Editing a nanobody against an ArsR family transcriptional regulator

The target is an ArsR family transcriptional regulator: MDDDQLDAIFQALSNPTRRALIEELATGPANVTELAEPHDMSLAAVSKHLQVLADAGLIEVEQDGRVRQCHLEAAPLSVAFSWLTQYRVFWEDRLDALADHLEHETND

The starting nanobody, numbered sequentially along its chain: EVQLVESGGGLVQPGRSLTLSCAASGFGSSILGMGWYRQAPGKQRELVAAIVLDETNYADSVKGRFTISRDNAKNSIYLQMNSLRPEDTALYYCAAFILRELKLYWGQGTQVTVSS

Structure prediction before any mutation:
């Protein structure tokens, strides 16, 4: 995986709504309506988040008639996990601080 | 809060097998990925095996000898270690990544010693 793809993955993961959508998709495929309902968001707003995830390769969208099913892609997530753990000793305190920072910044 | 409890380490002879277990517990978000890492004295901690959803990854040095598996019902992972070598001697750590929190958790480690 090249640096541009890795950057796209982390940019997609920087948003808490997109992280929540990924967590829901980890339990199984879902369509846009199913993903929008728990977040009290318009279908258009959720669709924009899903497009960012798809562009980063984190989800695959499959057309089944009128319904678009979203599927989570494990391989890019595995790469992100490996990258973070590669720097564990160096980043342990910084990862905690970054998570706190992102939650307070609301990076939408 | 996530707690990671490793077990199954010990002293074994070369060529023998061990199974390590790691149980995750606590309230919070789903665990995106879990893995086993090891650290020998004076060396950097290194990946042994990881599982993210249904995707597994192994260090080249353990491919074909070690197998990671996950029991989602118990929030547990296992490492089956076969054909153990003295070079596998290390403190083995369980790690878990919670995506919602952007937080990496580590267990306390379980010692594996392979010697005659």
């Amino acid at each position: 995986m090249d640096d541009d793809q890795l950057d796209a993955i982390f940019q997609a993961l920087s948003n808490p709504t997109r992280r929540a959508l990924i967590e829901e998709l980890a339990t199984g495929p879902a369509n846009v309506t199913e993903l929008a309902e728990p977040h009290d968001m318009s279908l258009a707003a959720v669709s924009k988040h899903l497009q960012v995830l798809a562009d980063a390769g984190l989800i695959e969208v499959e057309q089944d008639g009128r319904v678009r099913q979203c599927h989570l892609e494990a391989a890019p997530l595995s790469v992100a996990f490996s990258w973070l753990t590669q720097y564990r000793v160096f980043w342990e305190d910084r990862l905690d601080a970054l998570a706190d920072h992102l939650e307070h910044e609301t990076n939408d | 809060e996530v707690q990671l409890v490793e077990s199954g380490g010990g002293l074994v002879q070369p060529g023998r097998s061990l199974t390590l277990s790691c149980a995750a517990s606590g309230f919070g978000s789903s665990i995106l990925g879990m893995g086993w890492y090891r650290q020998a004295p004076g060396k950097q901690r290194e990946l042994v095996a990881a599982i993210v959803l249904d995707e597994t990854n192994y260090a080249d040095s353990v491919k074909g000898r070690f197998t990671i598996s996950r029991d989602n019902a118990k929030n547990s992972i296992y490492l089956q270690m076969n054909s153990l070598r003295p070079e596998d001697t290390a403190l083995y750590y369980c790690a878990a990544f919670i995506l919602r929190e952007l937080k990496l958790y580590w267990g306390q480690g379980t010692q594996v010693t392979v010697s005659s």

Every structure here is predicted, and every binding outcome is inferred from those structures rather than measured.

Problem 1. Binder Asn57, in CDR2, only grazes target Ser78. What does N57Y do?

Solution. It ranks lower, so the starting design remains the incumbent, the best so far and the base for each step. The model finds no reliable placement, leaving the cause unclear.

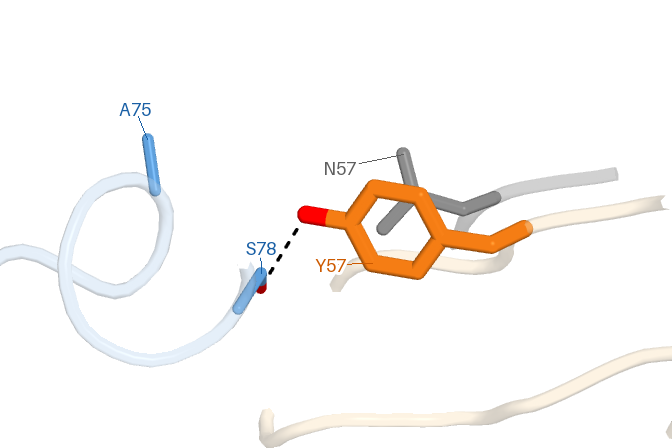
N57Y near target Ala75 and Ser78, with the old side chain gray, the new one orange and target residues blue. Only one of the repeated predictions is pictured each time, with dashes for its possible hydrogen bonds; the description keeps to bonds found in a majority of the models.

Problem 2. Binder Leu53 in CDR2 touches target Ala26, Leu72 and Ala74; binder Arg100 in CDR3 touches target Ala20 and forms a salt bridge with Glu23. How do L53F and R100D fare?

Solution. The pair is predicted to be tolerated but is not kept. Phe53 retains the same partners. Asp100 makes backbone hydrogen bonds to target Arg19 and Glu23, perhaps offsetting repulsion between the two acids.

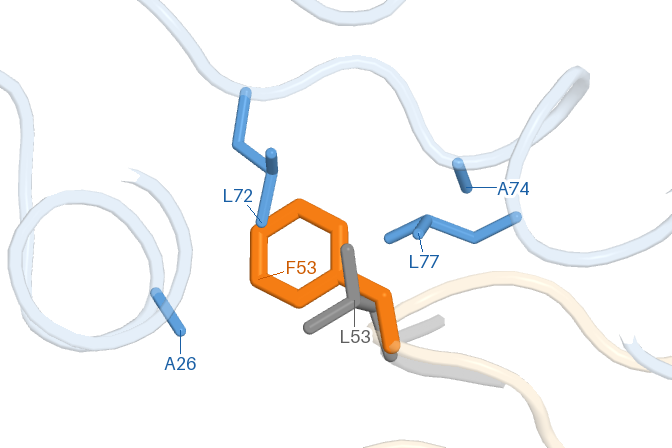
L53F beside target Ala26, Leu72 and Ala74.

Problem 3. Binder Leu104 in CDR3 rests against target Thr85 and Arg88. What if L104F accompanies L53F?

Solution. The calculation disfavors this step. Phe104 adds target Phe81 and Leu84, but the binder shifts, possibly to accommodate the extra bulk.

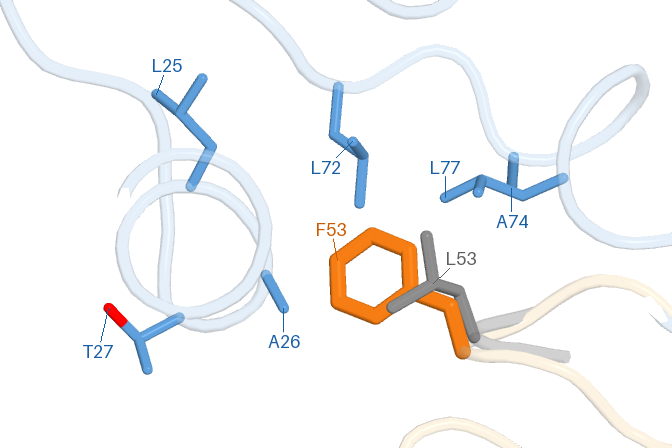
L53F among target Ala26, Leu72, Ala74 and Leu77.

Problem 4. Binder Ser30 in CDR1 touches target Glu23 and makes a backbone hydrogen bond to it. What follows from S30R?

Solution. The rank is about the same, and the incumbent stays. The binder shifts, and Arg30 touches target Glu23 without that bond or a salt bridge.

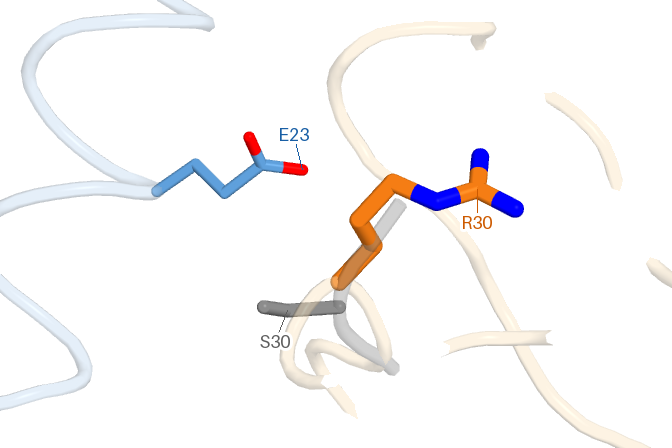
S30R beside target Glu23.

Problem 5. In the binder's CDR3, Phe97 touches target Phe81 and Leu84, Arg100 pairs with target Glu23, and Leu102 meets target Arg19 and Ala99. What about F97S, R100V and L102I?

Solution. They are predicted to be severely damaging, with no dependable pose. Losing an aromatic contact and a salt bridge together may be responsible.

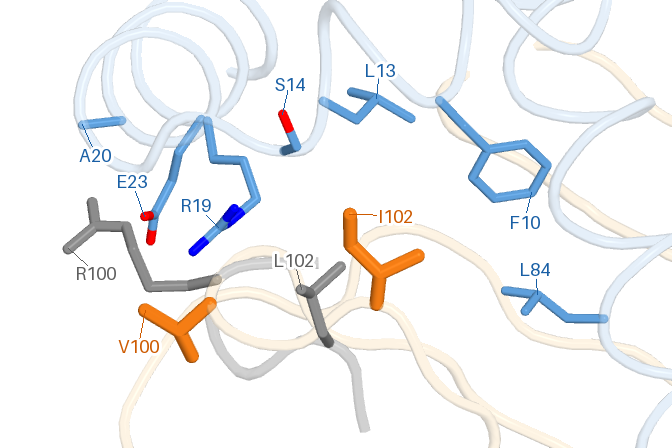
L102I and R100V near target Arg19, Ala20 and Glu23.

Problem 6. Binder Glu101 has no steady partner, while its neighbor Leu102 meets target Arg19 and Ala99. How do E101G and L102G fare?

Solution. This design is far less likely to bind, by the model, and its placement is uncertain. Adjacent glycines probably loosen CDR3 while removing the leucine's packing.

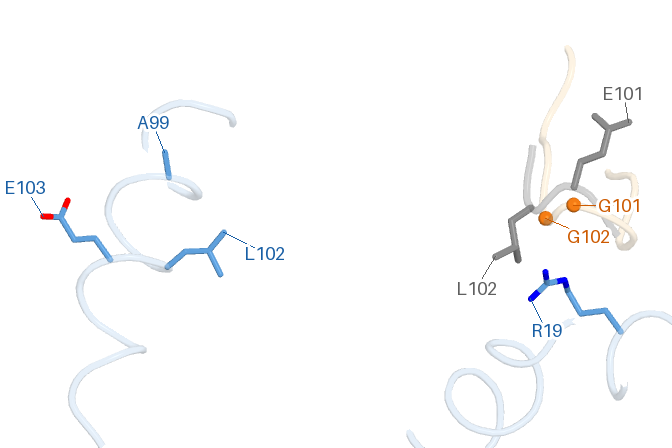
L102G and E101G near target Arg19 and Ala99.

Problem 7. Binder Ser30 and Arg100 both engage target Glu23, and binder Leu104 meets target Thr85 and Arg88. What do S30N, R100Y and L104Y do?

Solution. Together they rank lower. Asn30 hydrogen-bonds to the backbone of target Glu23, and Tyr104 to target Phe81 and Thr85. Tyr100 reaches target Pro16 but gives up the salt bridge. Burying polar groups may cost more than the new bonds repay.

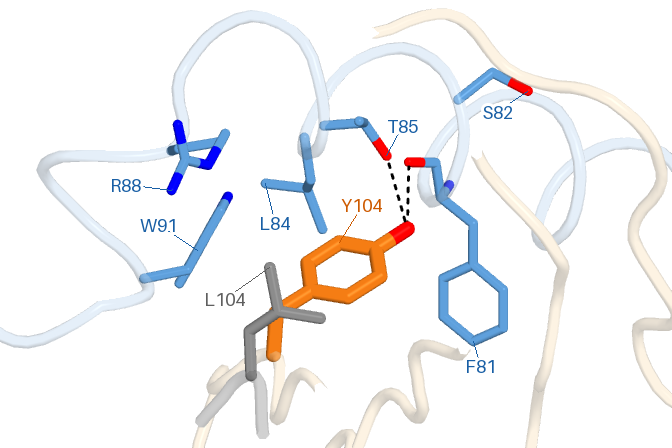
L104Y beside target Phe81, Leu84 and Thr85.

Problem 8. Binder Ser30 meets target Glu23, and binder Phe97 lies against target Phe81 and Leu84. What about S30R with F97W?

Solution. The pair is predicted to stabilize the complex and gives a new incumbent. Arg30 keeps serine's contacts, while Trp97 adds target Leu13, Leu77 and Ala80. Since S30R alone changed little, the likelier cause is the larger ring covering more of these nonpolar helical faces.

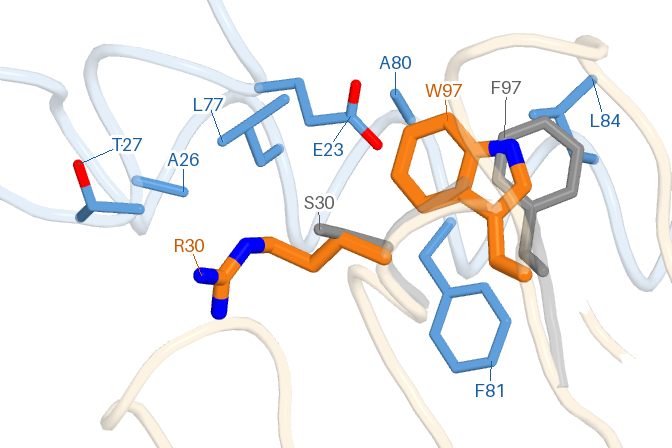
F97W and S30R with target Glu23, Leu77, Phe81 and Leu84.

Problem 9. Binder Met34 in CDR1 brushes target Phe81. Binder Leu99 touches target Arg19 and Ile22, and binder Leu102 now touches only Arg19. How do M34T, L99I and L102F fare?

Solution. The calculation favors them, and all three carry forward. Thr34 remains marginal, Ile99 trades target Ile22 for Glu23 while keeping a backbone hydrogen bond to Arg19, and Phe102 adds target Phe10 and Leu13. That nonpolar coverage plausibly helps, though no edit is isolated.

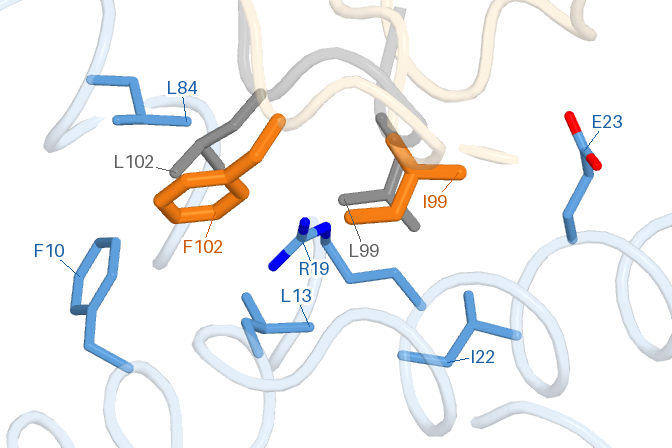
L99I and L102F with target Phe10, Leu13 and Arg19.

Problem 10. Binder Leu32 in CDR1 touches target Leu77, binder Glu55 in CDR2 touches target Ala74, and binder Arg100 meets target Arg19, Ala20 and Glu23. What do L32F, E55K and R100K do?

Solution. They are predicted to destabilize the complex. Phe32 moves to target Ile22, Glu23 and Ala26, and Lys55 to target Ala75 and Ser78. Lys100 keeps the salt bridge but loses target Ala20, so altered packing may be the cost.

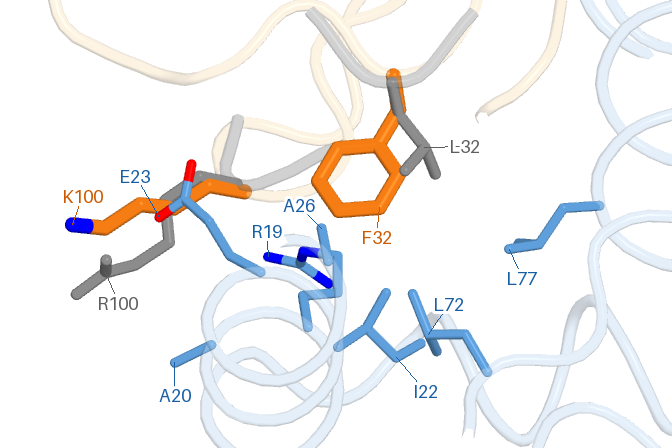
L32F and R100K near target Ala20, Ile22 and Glu23.

Problem 11. Binder Arg30 and Arg100 engage target Glu23, while binder Thr34 skims target Phe81. What follows from R30N, T34W and R100L?

Solution. The design ranks lower. Asn30 preserves the old contacts, and Trp34 gains none. Leu100 loses the salt bridge, an incomplete explanation given that step 2 tolerates this loss.

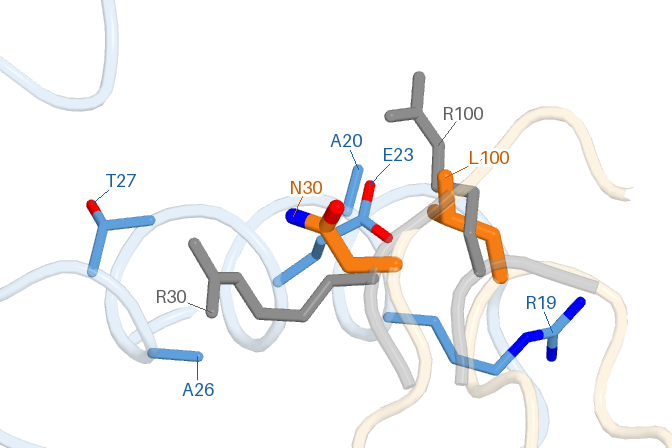
R100L and R30N near target Arg19, Ala20 and Glu23.

Problem 12. Binder Leu32 rests on target Leu77. What does L32F do alone?

Solution. It is predicted to be tolerated, without replacing the incumbent. Phe32 adds target Ile22, Ala26 and Leu72, but losses elsewhere, including binder Arg30's backbone hydrogen bond, may cancel the gain.

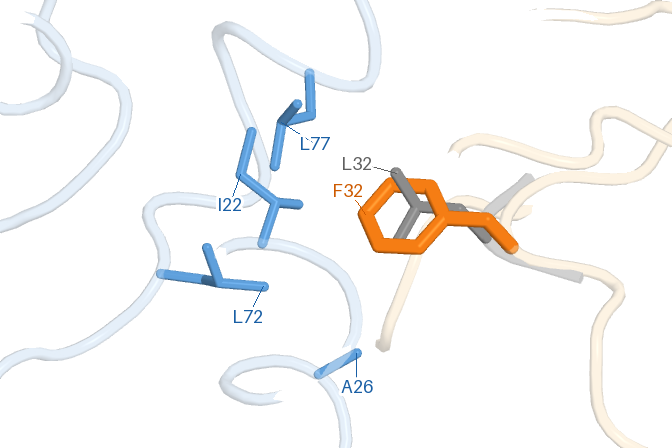
L32F among target Ile22, Ala26, Leu72 and Leu77.

Problem 13. Binder Thr34 grazes target Phe81, binder Glu55 touches target Ala74, and binder Trp97 spans target Leu13, Leu77, Ala80, Phe81 and Leu84. What about T34M, E55A and W97F?

Solution. This step is predicted to be damaging. Met34 and Ala55 keep their predecessors' contacts, while Phe97 reaches only target Phe81 and Leu84. That supports tryptophan's value without proving it.

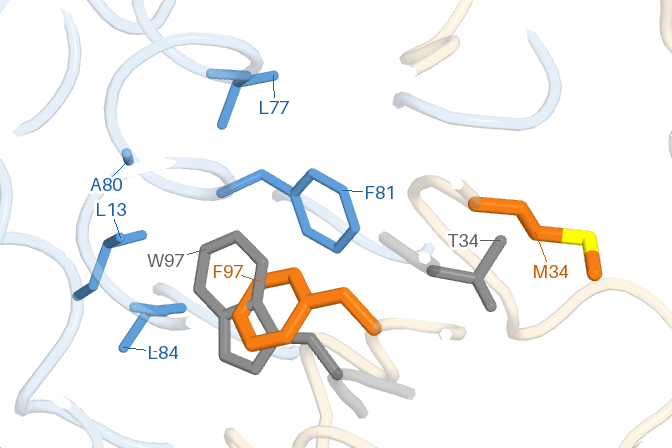
W97F and T34M with target Leu13, Leu77, Phe81 and Leu84.

Problem 14. Binder Leu32 and Glu55 touch target Leu77 and Ala74, respectively. How do L32F and E55K fare?

Solution. The rank hardly moves, and neither is kept. Phe32 sits as in step 12, and Lys55 adds target Ala75. Step 10 differs only by R100K, which implicates that edit in the earlier drop despite its conserved charge.

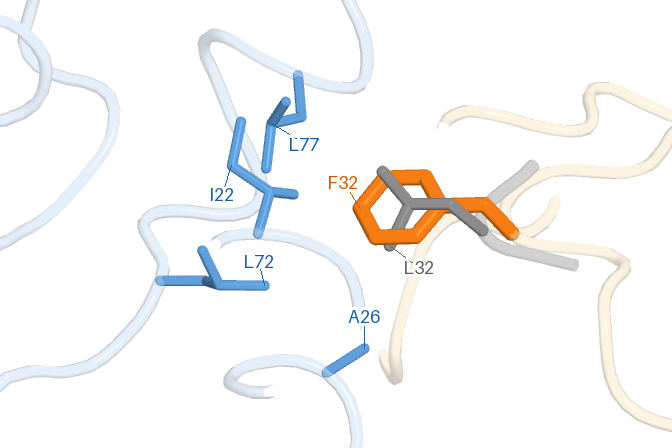
L32F beside target Ile22, Ala26, Leu72 and Leu77.

Problem 15. Binder Arg30 lies against target Glu23 and makes a backbone hydrogen bond to it. What does R30L do?

Solution. It is predicted to be advantageous and joins the incumbent. Leu30 makes the same contacts, so they do not explain the gain, but positive charge appears unnecessary here.

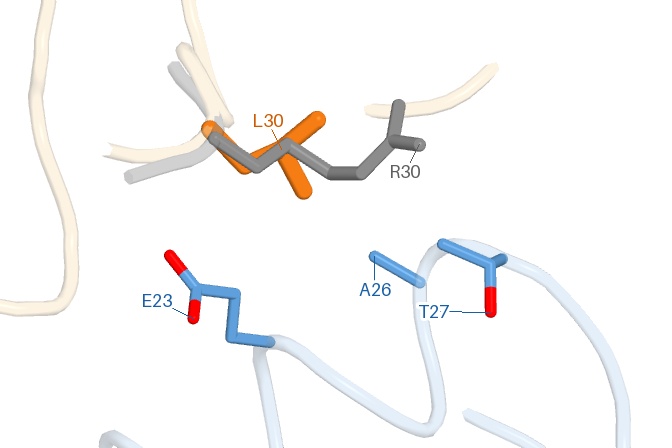
R30L near target Glu23, Ala26 and Thr27.

Problem 16. Binder Leu32 touches target Leu77, binder Thr34 brushes target Phe81, and binder Phe102 covers target Phe10, Leu13 and Arg19. What about L32Y, T34I and F102M?

Solution. The calculation strongly disfavors them and yields no trustworthy pose. Losing the ring at 102 or placing a hydroxyl in nonpolar surroundings at 32 could contribute.

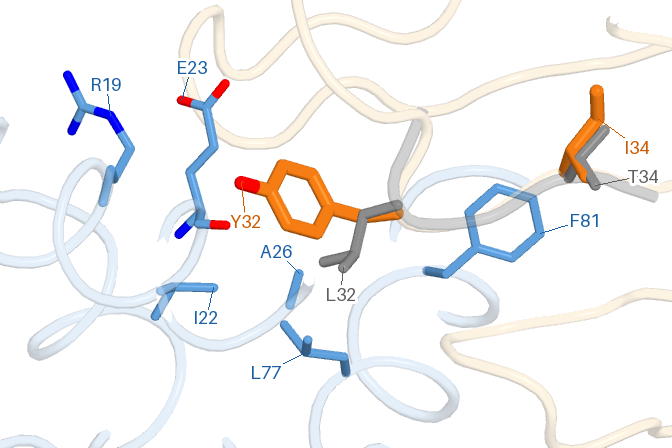
L32Y and T34I near target Ile22, Leu77 and Phe81.

Problem 17. Binder Val52 in CDR2 touches target Leu77, Ser78 and Phe81. Binder Asn57 skims target Ser78, and binder Phe102 covers target Phe10, Leu13 and Arg19. What do V52H, N57L and F102S do?

Solution. The design ranks far lower and cannot be placed reliably. Polar replacements at two nonpolar contacts are a plausible cause.

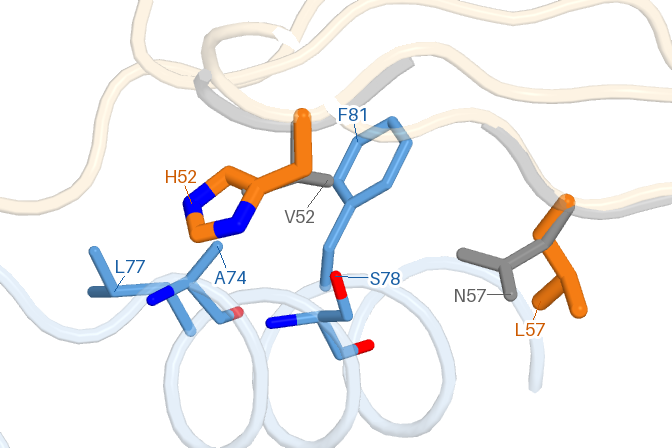
V52H and N57L, laid onto the incumbent's pose, near target Leu77, Ser78 and Phe81.

Problem 18. Binder Ser29 in CDR1 scarcely reaches target Glu23, binder Leu32 meets target Leu77, and binder Phe102 covers target Phe10, Leu13 and Arg19. How do S29H, L32F and F102W fare?

Solution. Binding is less likely, by the model. His29 hydrogen-bonds to target Glu23, Phe32 adds target Ile22, Glu23 and Ala26, and Trp102 keeps the same partners. These contacts leave the decline unexplained.

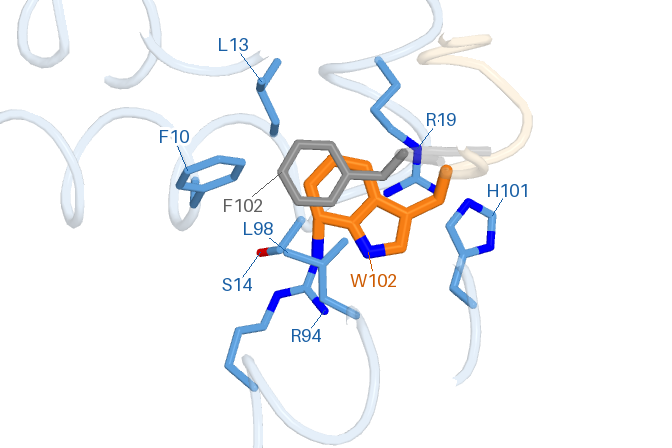
F102W beside target Phe10, Leu13 and Arg19.

The best design comes from step 15 and carries S30L, M34T, F97W, L99I and L102F. It ranks far higher than the start, with a confidently predicted interface.

Its sequence: EVQLVESGGGLVQPGRSLTLSCAASGFGSLILGTGWYRQAPGKQRELVAAIVLDETNYADSVKGRFTISRDNAKNSIYLQMNSLRPEDTALYYCAAWIIREFKLYWGQGTQVTVSS

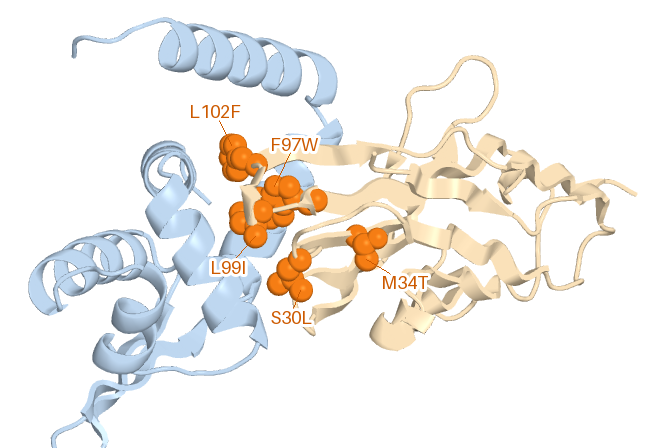
The final complex, with the target pale blue, the binder pale orange and side chains changed from the start as orange spheres.

The predictions favor nonpolar coverage of this target's helices: binder Trp97 against target Leu13, Leu77, Phe81 and Leu84, and binder Phe102 against target Phe10, Leu13 and Arg19. Aliphatic side chains at binder positions 32, 50, 52, 53 and 104 extend that surface. From the binder's framework, Tyr37 hydrogen-bonds to target Thr85, and Trp106 rests on target Thr85 and Arg88.

At target Arg19 and Glu23, the favored design uses backbone hydrogen bonds from binder Leu30, Ile99 and Arg100, plus Arg100's salt bridge. Leucine is preferred to arginine at 30, and arginine apparently to lysine at 100. The predictions discourage tyrosine at binder position 57 and combinations that shrink 97, put glycine or serine at 102, or make 104 aromatic. Extra contacts alone do not ensure a higher rank.